The surface covered by this nanobody ran across a helix and several neighboring loops of a thioredoxin-like fold domain-containing protein from Methanosarcinales, mixing nonpolar side chains with charged ones and exposed backbone. All structures and binding effects described here were estimated by modeling, and none has been tested experimentally.

Target sequence: MKHEIEIFTSGCYLCREAVEIVEKAKCSECTLTEYNLAEKCESEICLAKAKKYGIKAMPTIVVDGRIAIEGKPTVEKVKKVLGM

Starting nanobody: QVQLVESGGGLVQAGGSLRLSCAASGRTSNILLTGWFRQAPGKEREFVAVVYWSSGSTDYAHSVKGRFTISRDNAKNTVYLQMNSLKPEDTAVYYCAVVVPGDDGYAYWYWGQGTQVTVSS

The two are predicted to dock like this:
């Protein structure tokens, strides 16, 4: 099953752990895009998405355009939200 | 916690200029970015401009590039938006926002209350 995963990060240590956990847990067909707000991103896209999704804190994991996990995930939680 | 206060809004004729200020206070160590957004009546809040603090890099919405300039005061936690060649479609409430790391390992968005900019033809 394919999912579009977006992760909003800030370069924090919890953010780095979150990215590693999602990479490890995600399906092979799933895409992962990281938006690191501590560094320049395509700002008209990444900051607009952060506002549209209502991102309040980082890290936050968005699946198929909806906030799925706020904060540092676990492998089990990621698999659950992806229907694995 | 962080408090943001915007100022500098007002009424201006088309072709005119305004400078907005965003002053941050509270726990403002290591601000990651300061951005400006705007919201016209009946529309969604949209991105306008950003400065990333570590690199000093800036970015702009296509609609304002070349007319607006974001800058920061290195001695203060204050960011400015210089708005030149203003058009009636720039009319909106302008909000500043910051992303700031907490001491819990997360980072947080904070938003100001907004300042009204009205551009008359």
């Amino acid at each position: 099953m394919k999912h579009e995963i977006e992760i909003f990060t800030s370069g924090c240590y919890l953010c780095r752990e979150a990215v590693e956990i999602v990479e490890k847990a995600k399906c092979s067909e799933c895409t992962l895009t990281e938006y690191n707000l501590a560094e320049k991103c395509e700002s008209e896209i990444c900051l607009a998405k952060a506002k549209k999704y209502g991102i309040k804190a980082m890290p936050t994991i968005v699946v198929d355009g909806r906030i799925a996990i706020e904060g540092k995930p676990t492998v089990e939680k990621v698999k659950k939200v992806l229907g694995m | 916690q962080v408090q943001l206060v915007e100022s500098g809004g007002g009424l201006v004729q088309a072709g005119g200029s305004l400078r907005l200020s965003c002053a941050a206070s509270g726990r403002t160590s290591n601000i990651l970015l300061t951005g400006w957004f705007r919201q016209a009546p009946g529309k969604e809040r949209e991105f306008v401009a950003v400065v990333y603090w570590s690199s000093g890099s800036t970015d702009y919405a296509h609609s304002v590039k070349g007319r607006f300039t974001i800058s920061r005061d290195n001695a203060k936690n204050t960011v400015y938006l210089q708005m030149n060649s203003l058009k009636p479609e720039d009319t909106a409430v302008y909000y500043c926002a910051v992303v700031v790391p907490g001491d819990d390992g997360y980072a947080y968005w904070y938003w100001g209350q907004g300042t009204q900019v009205t551009v008359s033809s």

Residues are numbered sequentially along each chain, without an antibody numbering scheme. Each variant was built on the baseline, the best design up to that point, and compared with it.

The first variant combined Gly105→Tyr and Tyr106→Arg in the binder's CDR3. Gly105 had grazed target Cys12 and Leu14, while Tyr106 had rested on target Leu14, Pro59 and Gly71. The prediction was a far worse binder. No reliable pose emerged, but a charged side chain plausibly suited that nonpolar patch less well than an aromatic ring.

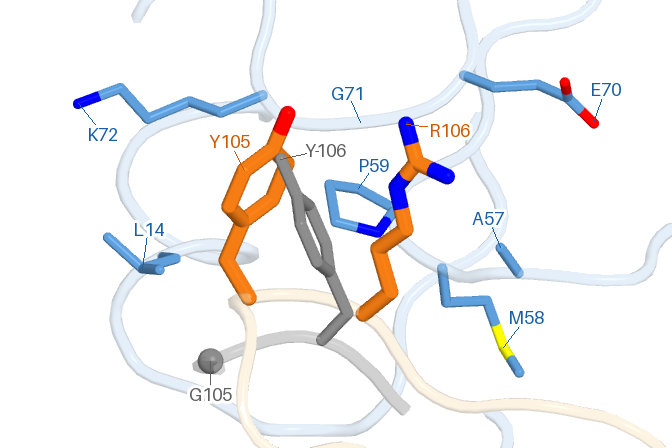
Gly105→Tyr and Tyr106→Arg near target Leu14, Pro59 and Gly71, with old side chains gray, new ones orange and target residues blue. Throughout, dashed lines are the polar contacts of just the one model drawn; only those that persist from model to model count as bonds in the text.

Gly105→Tyr was next paired with Tyr52→Arg in CDR2, where the tyrosine had lain against target Glu39 and Lys40 and hydrogen-bonded to Ser43. Grafting these onto the baseline greatly loosened its predicted grip. The complex could not be modeled confidently, despite the apparent appeal of an arginine near target Glu39.

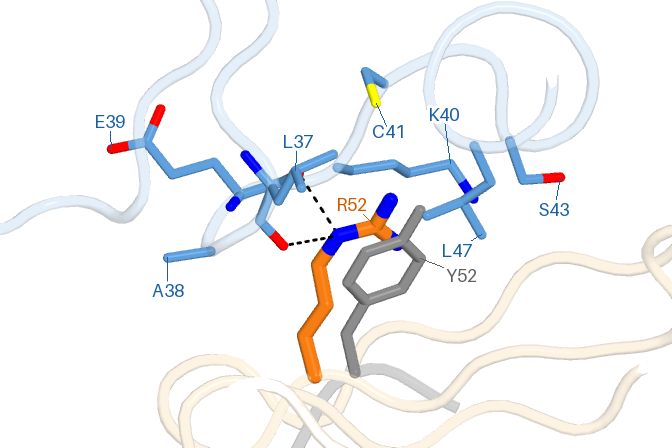
Tyr52→Arg beside target Glu39, Lys40 and Ser43.

Tyr106→Trp and Tyr108→Val replaced the rings lying on the target's Leu14 patch and Ala57, respectively. Set against the baseline, this variant was computed to be a much weaker binder. No dependable pose was found, so retaining an aromatic at 106 was insufficient in this pairing.

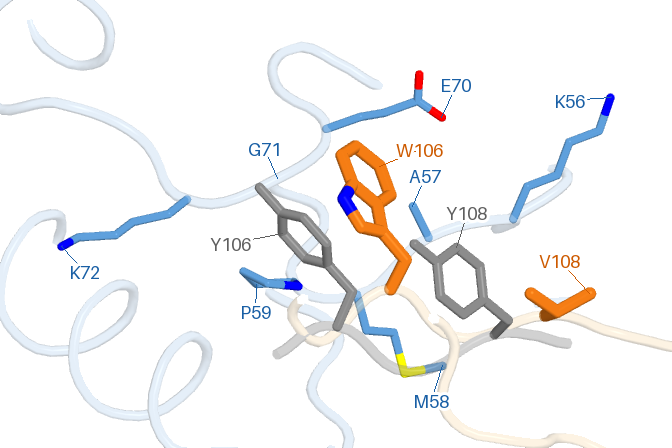
Tyr106→Trp and Tyr108→Val near target Ala57, Pro59 and Gly71.

Thr58→Val altered a CDR2 residue whose backbone bonded to target Lys40, and Tyr106→Leu removed the ring from target Leu14, Pro59 and Gly71. The predicted effect on binding was detrimental. Val58 kept the hydrogen bond, which needed no particular side chain, but Leu106 exchanged the tyrosine's partners for target Met58. Leucine probably could not span the original patch.

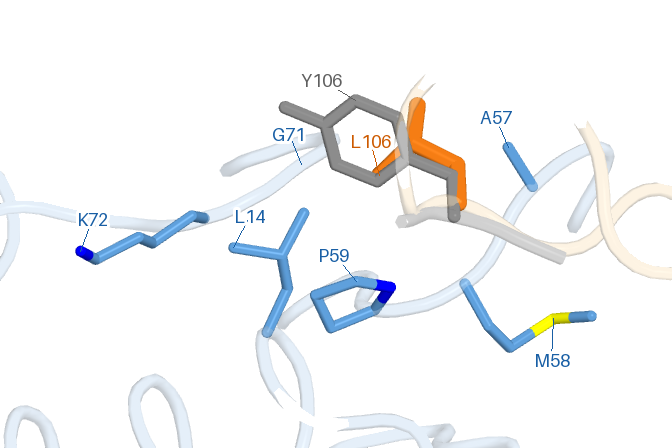
Tyr106→Leu among target Leu14, Met58, Pro59 and Gly71.

Gly105→Ser added a small side chain beside target Cys12 and Leu14, while Tyr108→Phe removed a hydroxyl from the ring on target Ala57. Predicted binding fell far below the baseline. Ser105 met target Leu14 and Phe108 stayed on Ala57, yet binder Asp59 lost its bond to the target's Ser43 backbone and binder Trp109 left target Met58. Such distant losses suggested a shift of the whole binder.

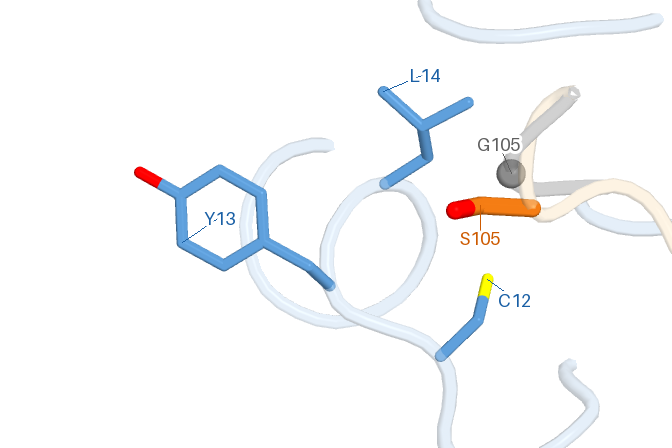
Gly105→Ser beside target Cys12, Tyr13 and Leu14.

Leu32→Tyr enlarged a CDR1 residue touching target Ser10 and Ala38, and Gly105→Glu placed a charge near target Leu14. This binder was expected to bind much less avidly than the baseline. Tyr32 kept both partners and Glu105 reached target Leu14, but binder Tyr106 slipped off target Pro59. A side chain at 105 may have disturbed a loop shape that glycine allowed.

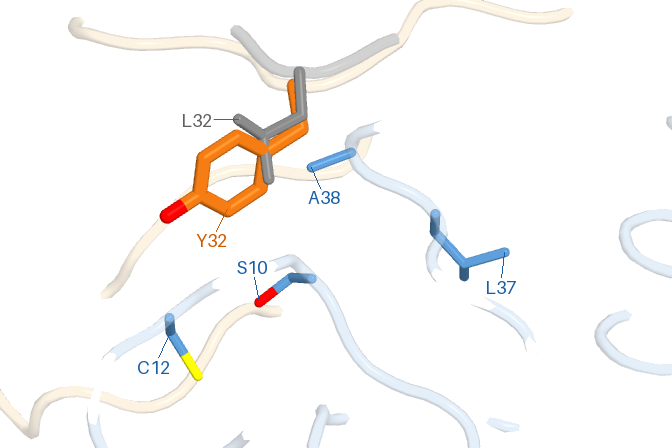
Leu32→Tyr near target Ser10, Leu37 and Ala38.

Tyr52→Gln removed the ring bonded to target Ser43. With it came Trp109→Ser, at a CDR3 residue nestled among target Leu37, Leu47, Ala50, Ile55, Lys56 and Met58, its backbone bonded to that of Lys56. The modeled result was a far worse binder. No credible pose remained, and serine presumably left most of that hydrophobic hollow empty.

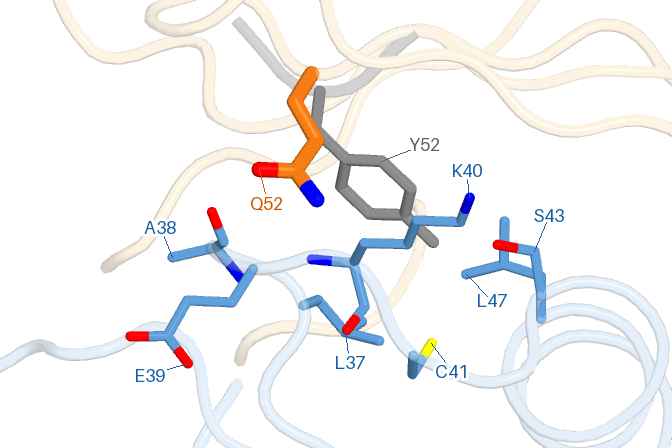
Tyr52→Gln laid onto the baseline's pose, near target Glu39, Lys40 and Ser43.

Leu33→Ile reshaped a CDR1 contact with target Leu37, while Tyr52→Phe deleted the hydroxyl directed at target Ser43. Introducing both sharply weakened the computed hold on the target. Ile33 only brushed target Leu37 and Leu47, and Phe52 lay against Glu39, Lys40 and Cys41 without the hydrogen bond. Binder Ser54 gained a bond to the target's Ala38 backbone, but binder Phe37 left target Leu47. The hydroxyl may have helped hold the binder in register.

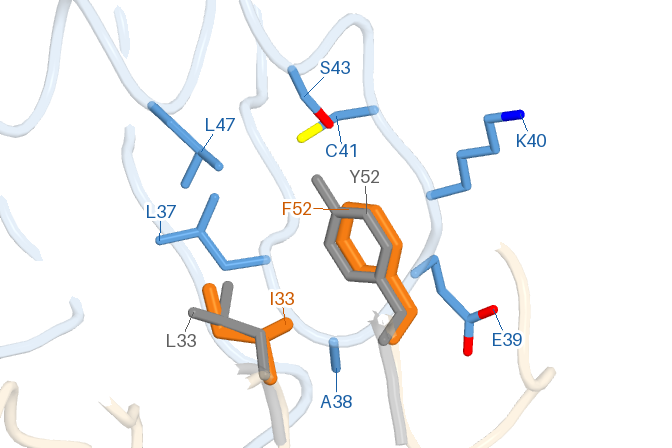
Leu33→Ile and Tyr52→Phe near target Leu37, Lys40, Ser43 and Leu47.

Tyr106→Ile and Tyr108→Trp changed the residues on the target's Leu14 patch and Ala57. Relative to the baseline, the variant was predicted to be a weaker binder. Trp108 still lay on target Ala57, while Ile106 touched Leu14 and Ala57 but missed Pro59 and Gly71. Again, an aliphatic side chain seemed to lack the tyrosine's reach.

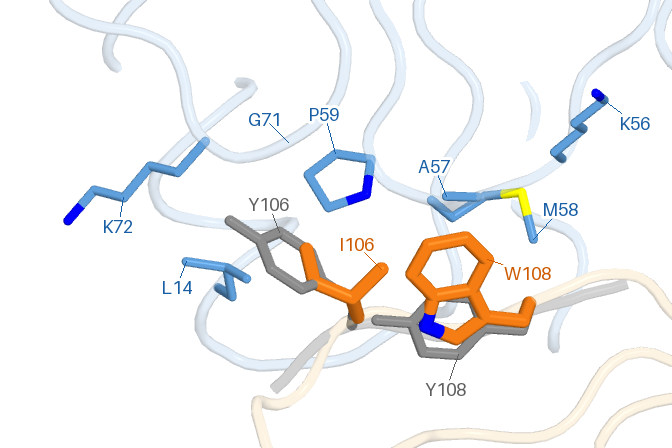
Tyr106→Ile and Tyr108→Trp near target Leu14, Ala57 and Pro59.

Tyr52→Leu and Gly105→Leu put leucines at the contact with target Glu39, Lys40 and Ser43 and at the light touch on target Cys12 and Leu14. Their modeled effect was strongly detrimental. No trustworthy pose resulted; leucine could offer neither tyrosine's hydrogen bond nor glycine's backbone freedom, and either loss might have mattered.

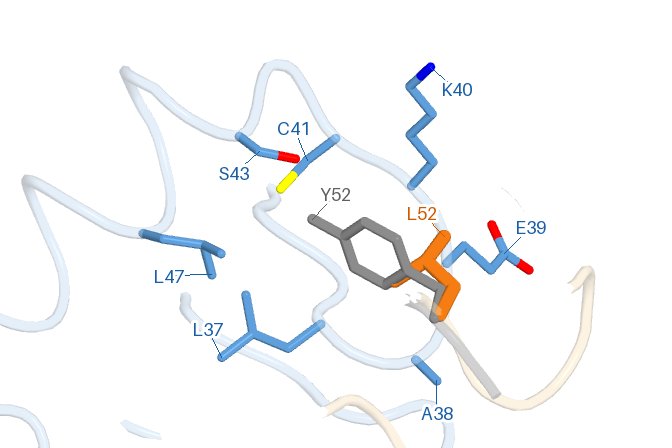
Tyr52→Leu placed on the baseline's pose, near target Glu39, Lys40 and Ser43.

Tyr106→Met and Tyr108→Leu removed both rings, from the target's Leu14 patch and from Ala57. The computed comparison put this variant far behind the baseline. Met106 touched only target Ala57, and Leu108 found no lasting partner. Binder Val99 lost its contact with target Met58, Ala107 its backbone bond to Met58, and Trp109 its contact with target Leu37, suggesting that the rings had helped seat CDR3.

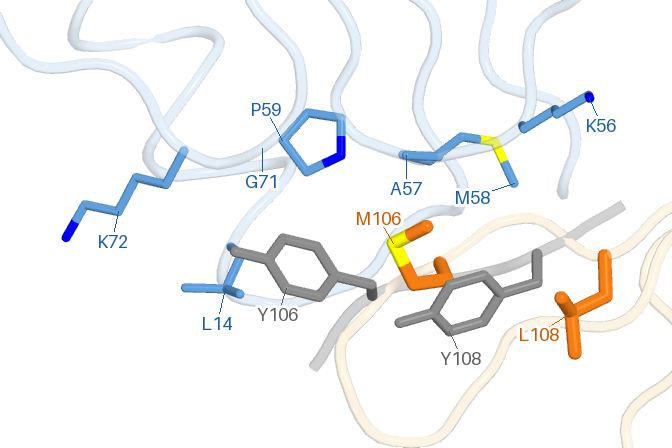
Tyr106→Met and Tyr108→Leu near target Leu14, Ala57 and Met58.

Val50→Ala shortened a CDR2 side chain resting on target Leu47, and Gly102→Ser altered a CDR3 position with no persistent target contact. This binder was expected to bind more avidly than the baseline. Ala50 only skimmed target Ser43 and Leu47 and Ser102 remained unengaged, but binder Leu33 now reached target Leu47. The smaller residue may have let the target helix settle closer, although neither change was tested alone. Both were carried forward.

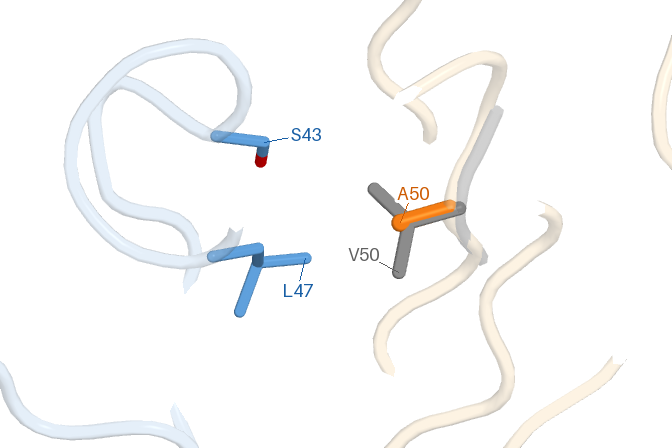
Val50→Ala beside target Ser43 and Leu47.

On this new baseline, Val100→Asp changed a CDR3 residue without a regular partner, and Trp109→Ile shrank the side chain in the hollow around target Leu37, Leu47 and Ala50. The prediction was a much poorer binder. Asp100 found no partner either. Ile109 kept the backbone bond to target Lys56 but packed only against Ile55 and Met58, and binder His62 lost its backbone bond to target Glu44. Isoleucine was probably too small to bridge the hollow.

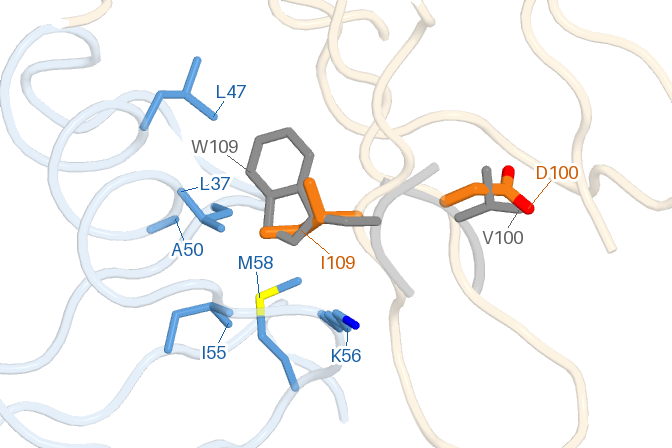
Val100→Asp and Trp109→Ile, with target Leu37, Leu47, Ile55 and Met58.

Leu33→Met changed a residue now touching target Leu37 and Leu47, and Ser54→Arg a CDR2 position with no stable contact. Adding these to the baseline improved its predicted grip. Met33 retained only target Leu47, Arg54 made no steady contact, and binder Tyr52 gained target Ala38. Meanwhile binder Leu32, Tyr106 and Trp109 lost target Ser10, Met58 and Ile55, respectively. The contacts did not explain the gain, though arginine might have complemented nearby acidic residues at a distance. Both changes entered the baseline.

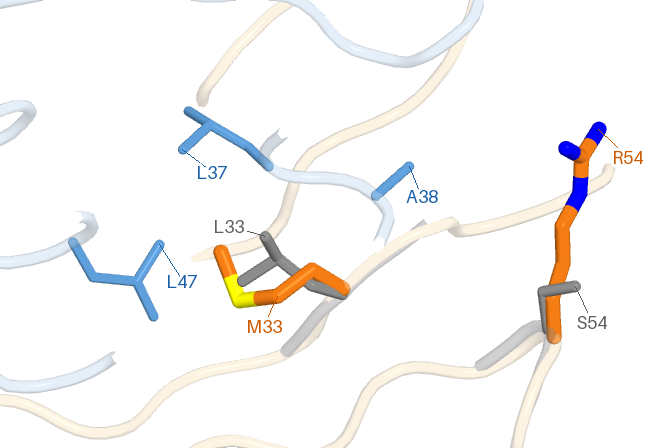
Leu33→Met and Ser54→Arg, with target Leu37, Ala38 and Leu47.

Leu32→Tyr, at a residue now touching only target Ala38, was combined with Trp109→Ile, at the contact with target Leu37, Leu47, Ala50 and Lys56. Beside the baseline, this variant was modeled as a far weaker binder. Tyr32 added target Ser10, and Ile109 met Leu37, Ile55 and Met58 while keeping its backbone bond. It again missed target Leu47 and Ala50, and binder Ser57 left target Lys40, consistent with poorer seating against the helix.

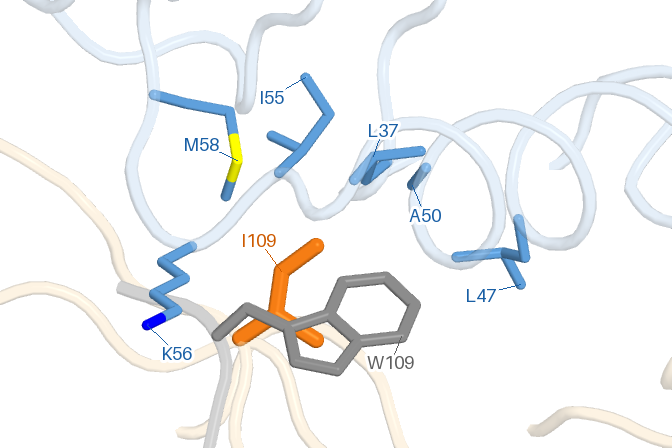
Trp109→Ile among target Leu37, Leu47, Ala50 and Met58.

Leu32→Tyr, beside target Ala38, was also joined to Ala107→Ile. This CDR3 alanine had packed against target Met58 and paired with its backbone. The predicted effect was severely unfavorable. No convincing pose was obtained; a branched side chain may have crowded the close approach that backbone pairing requires.

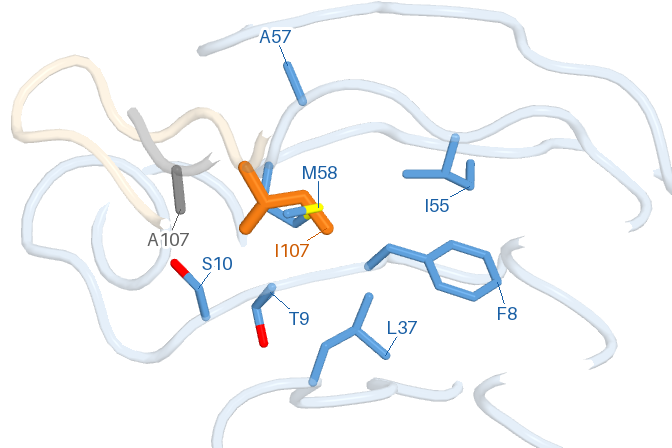
Ala107→Ile superimposed on the baseline's pose, near target Leu37, Ala57 and Met58.

Tyr108→Met replaced the ring on target Ala57, and Trp109→Val the ring spanning target Leu37, Leu47 and Ala50. Computed binding was far poorer than the baseline's. Met108 touched target Lys56 and Ala57, while Val109 kept its backbone bond but packed only on Met58. Binder Phe47, Tyr52 and Asp59 all lost interactions with target Ser43, suggesting that an underfilled hollow unsettled the wider interface.

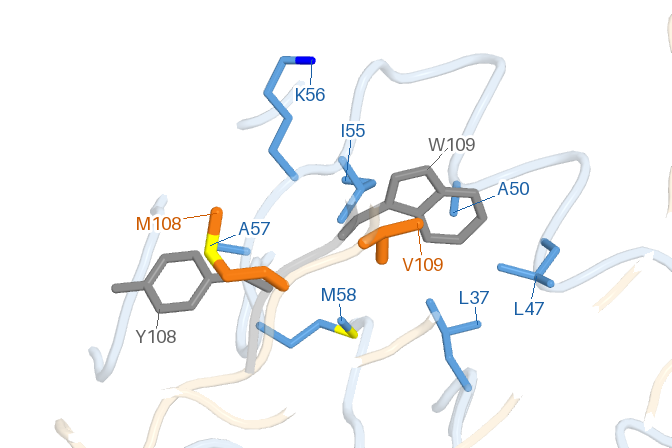
Tyr108→Met and Trp109→Val near target Leu47, Lys56, Ala57 and Met58.

The best design overall carried Leu33→Met, Val50→Ala, Ser54→Arg and Gly102→Ser. It was predicted to bind better than the starting nanobody, with a confidently modeled interface.

Final nanobody: QVQLVESGGGLVQAGGSLRLSCAASGRTSNILMTGWFRQAPGKEREFVAAVYWRSGSTDYAHSVKGRFTISRDNAKNTVYLQMNSLKPEDTAVYYCAVVVPSDDGYAYWYWGQGTQVTVSS

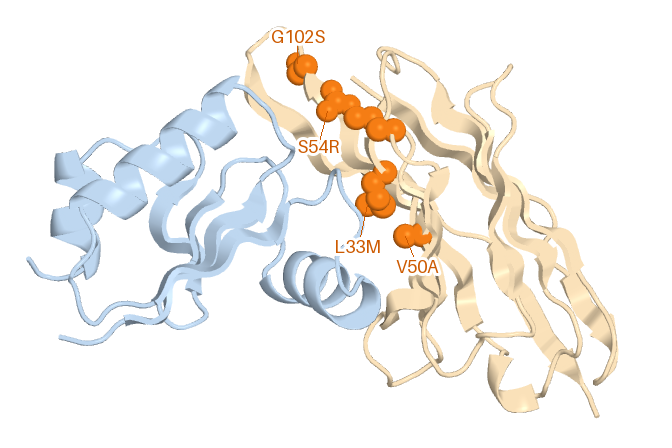
The final complex, with the target pale blue, the binder pale orange and side chains differing from the start as orange spheres.

For this target, the predictions favored a CDR3 that paired through the backbone of binder residues 107 and 109 with target Met58 and Lys56. Around those bonds they favored tryptophan at 109 to span target Leu37, Leu47 and Ala50, tyrosines at 106 and 108, and the small Gly105 and Ala107. In CDR2, binder Tyr52 and Asp59 supplied hydrogen bonds to target Ser43, while framework Phe37 and Phe47 helped cover target Leu47.

Predicted gains came from around this core, with a small residue at 50 alongside serine at 102, and a flexible hydrophobe at 33 alongside arginine at 54. The models disfavored replacing the contacting tyrosines, shrinking Trp109, or adding bulk at 32, 105 or 107. Because every change came with a partner, these preferences remained inferences from pairs, best supported where they recurred at binder positions 52, 105, 106 and 109.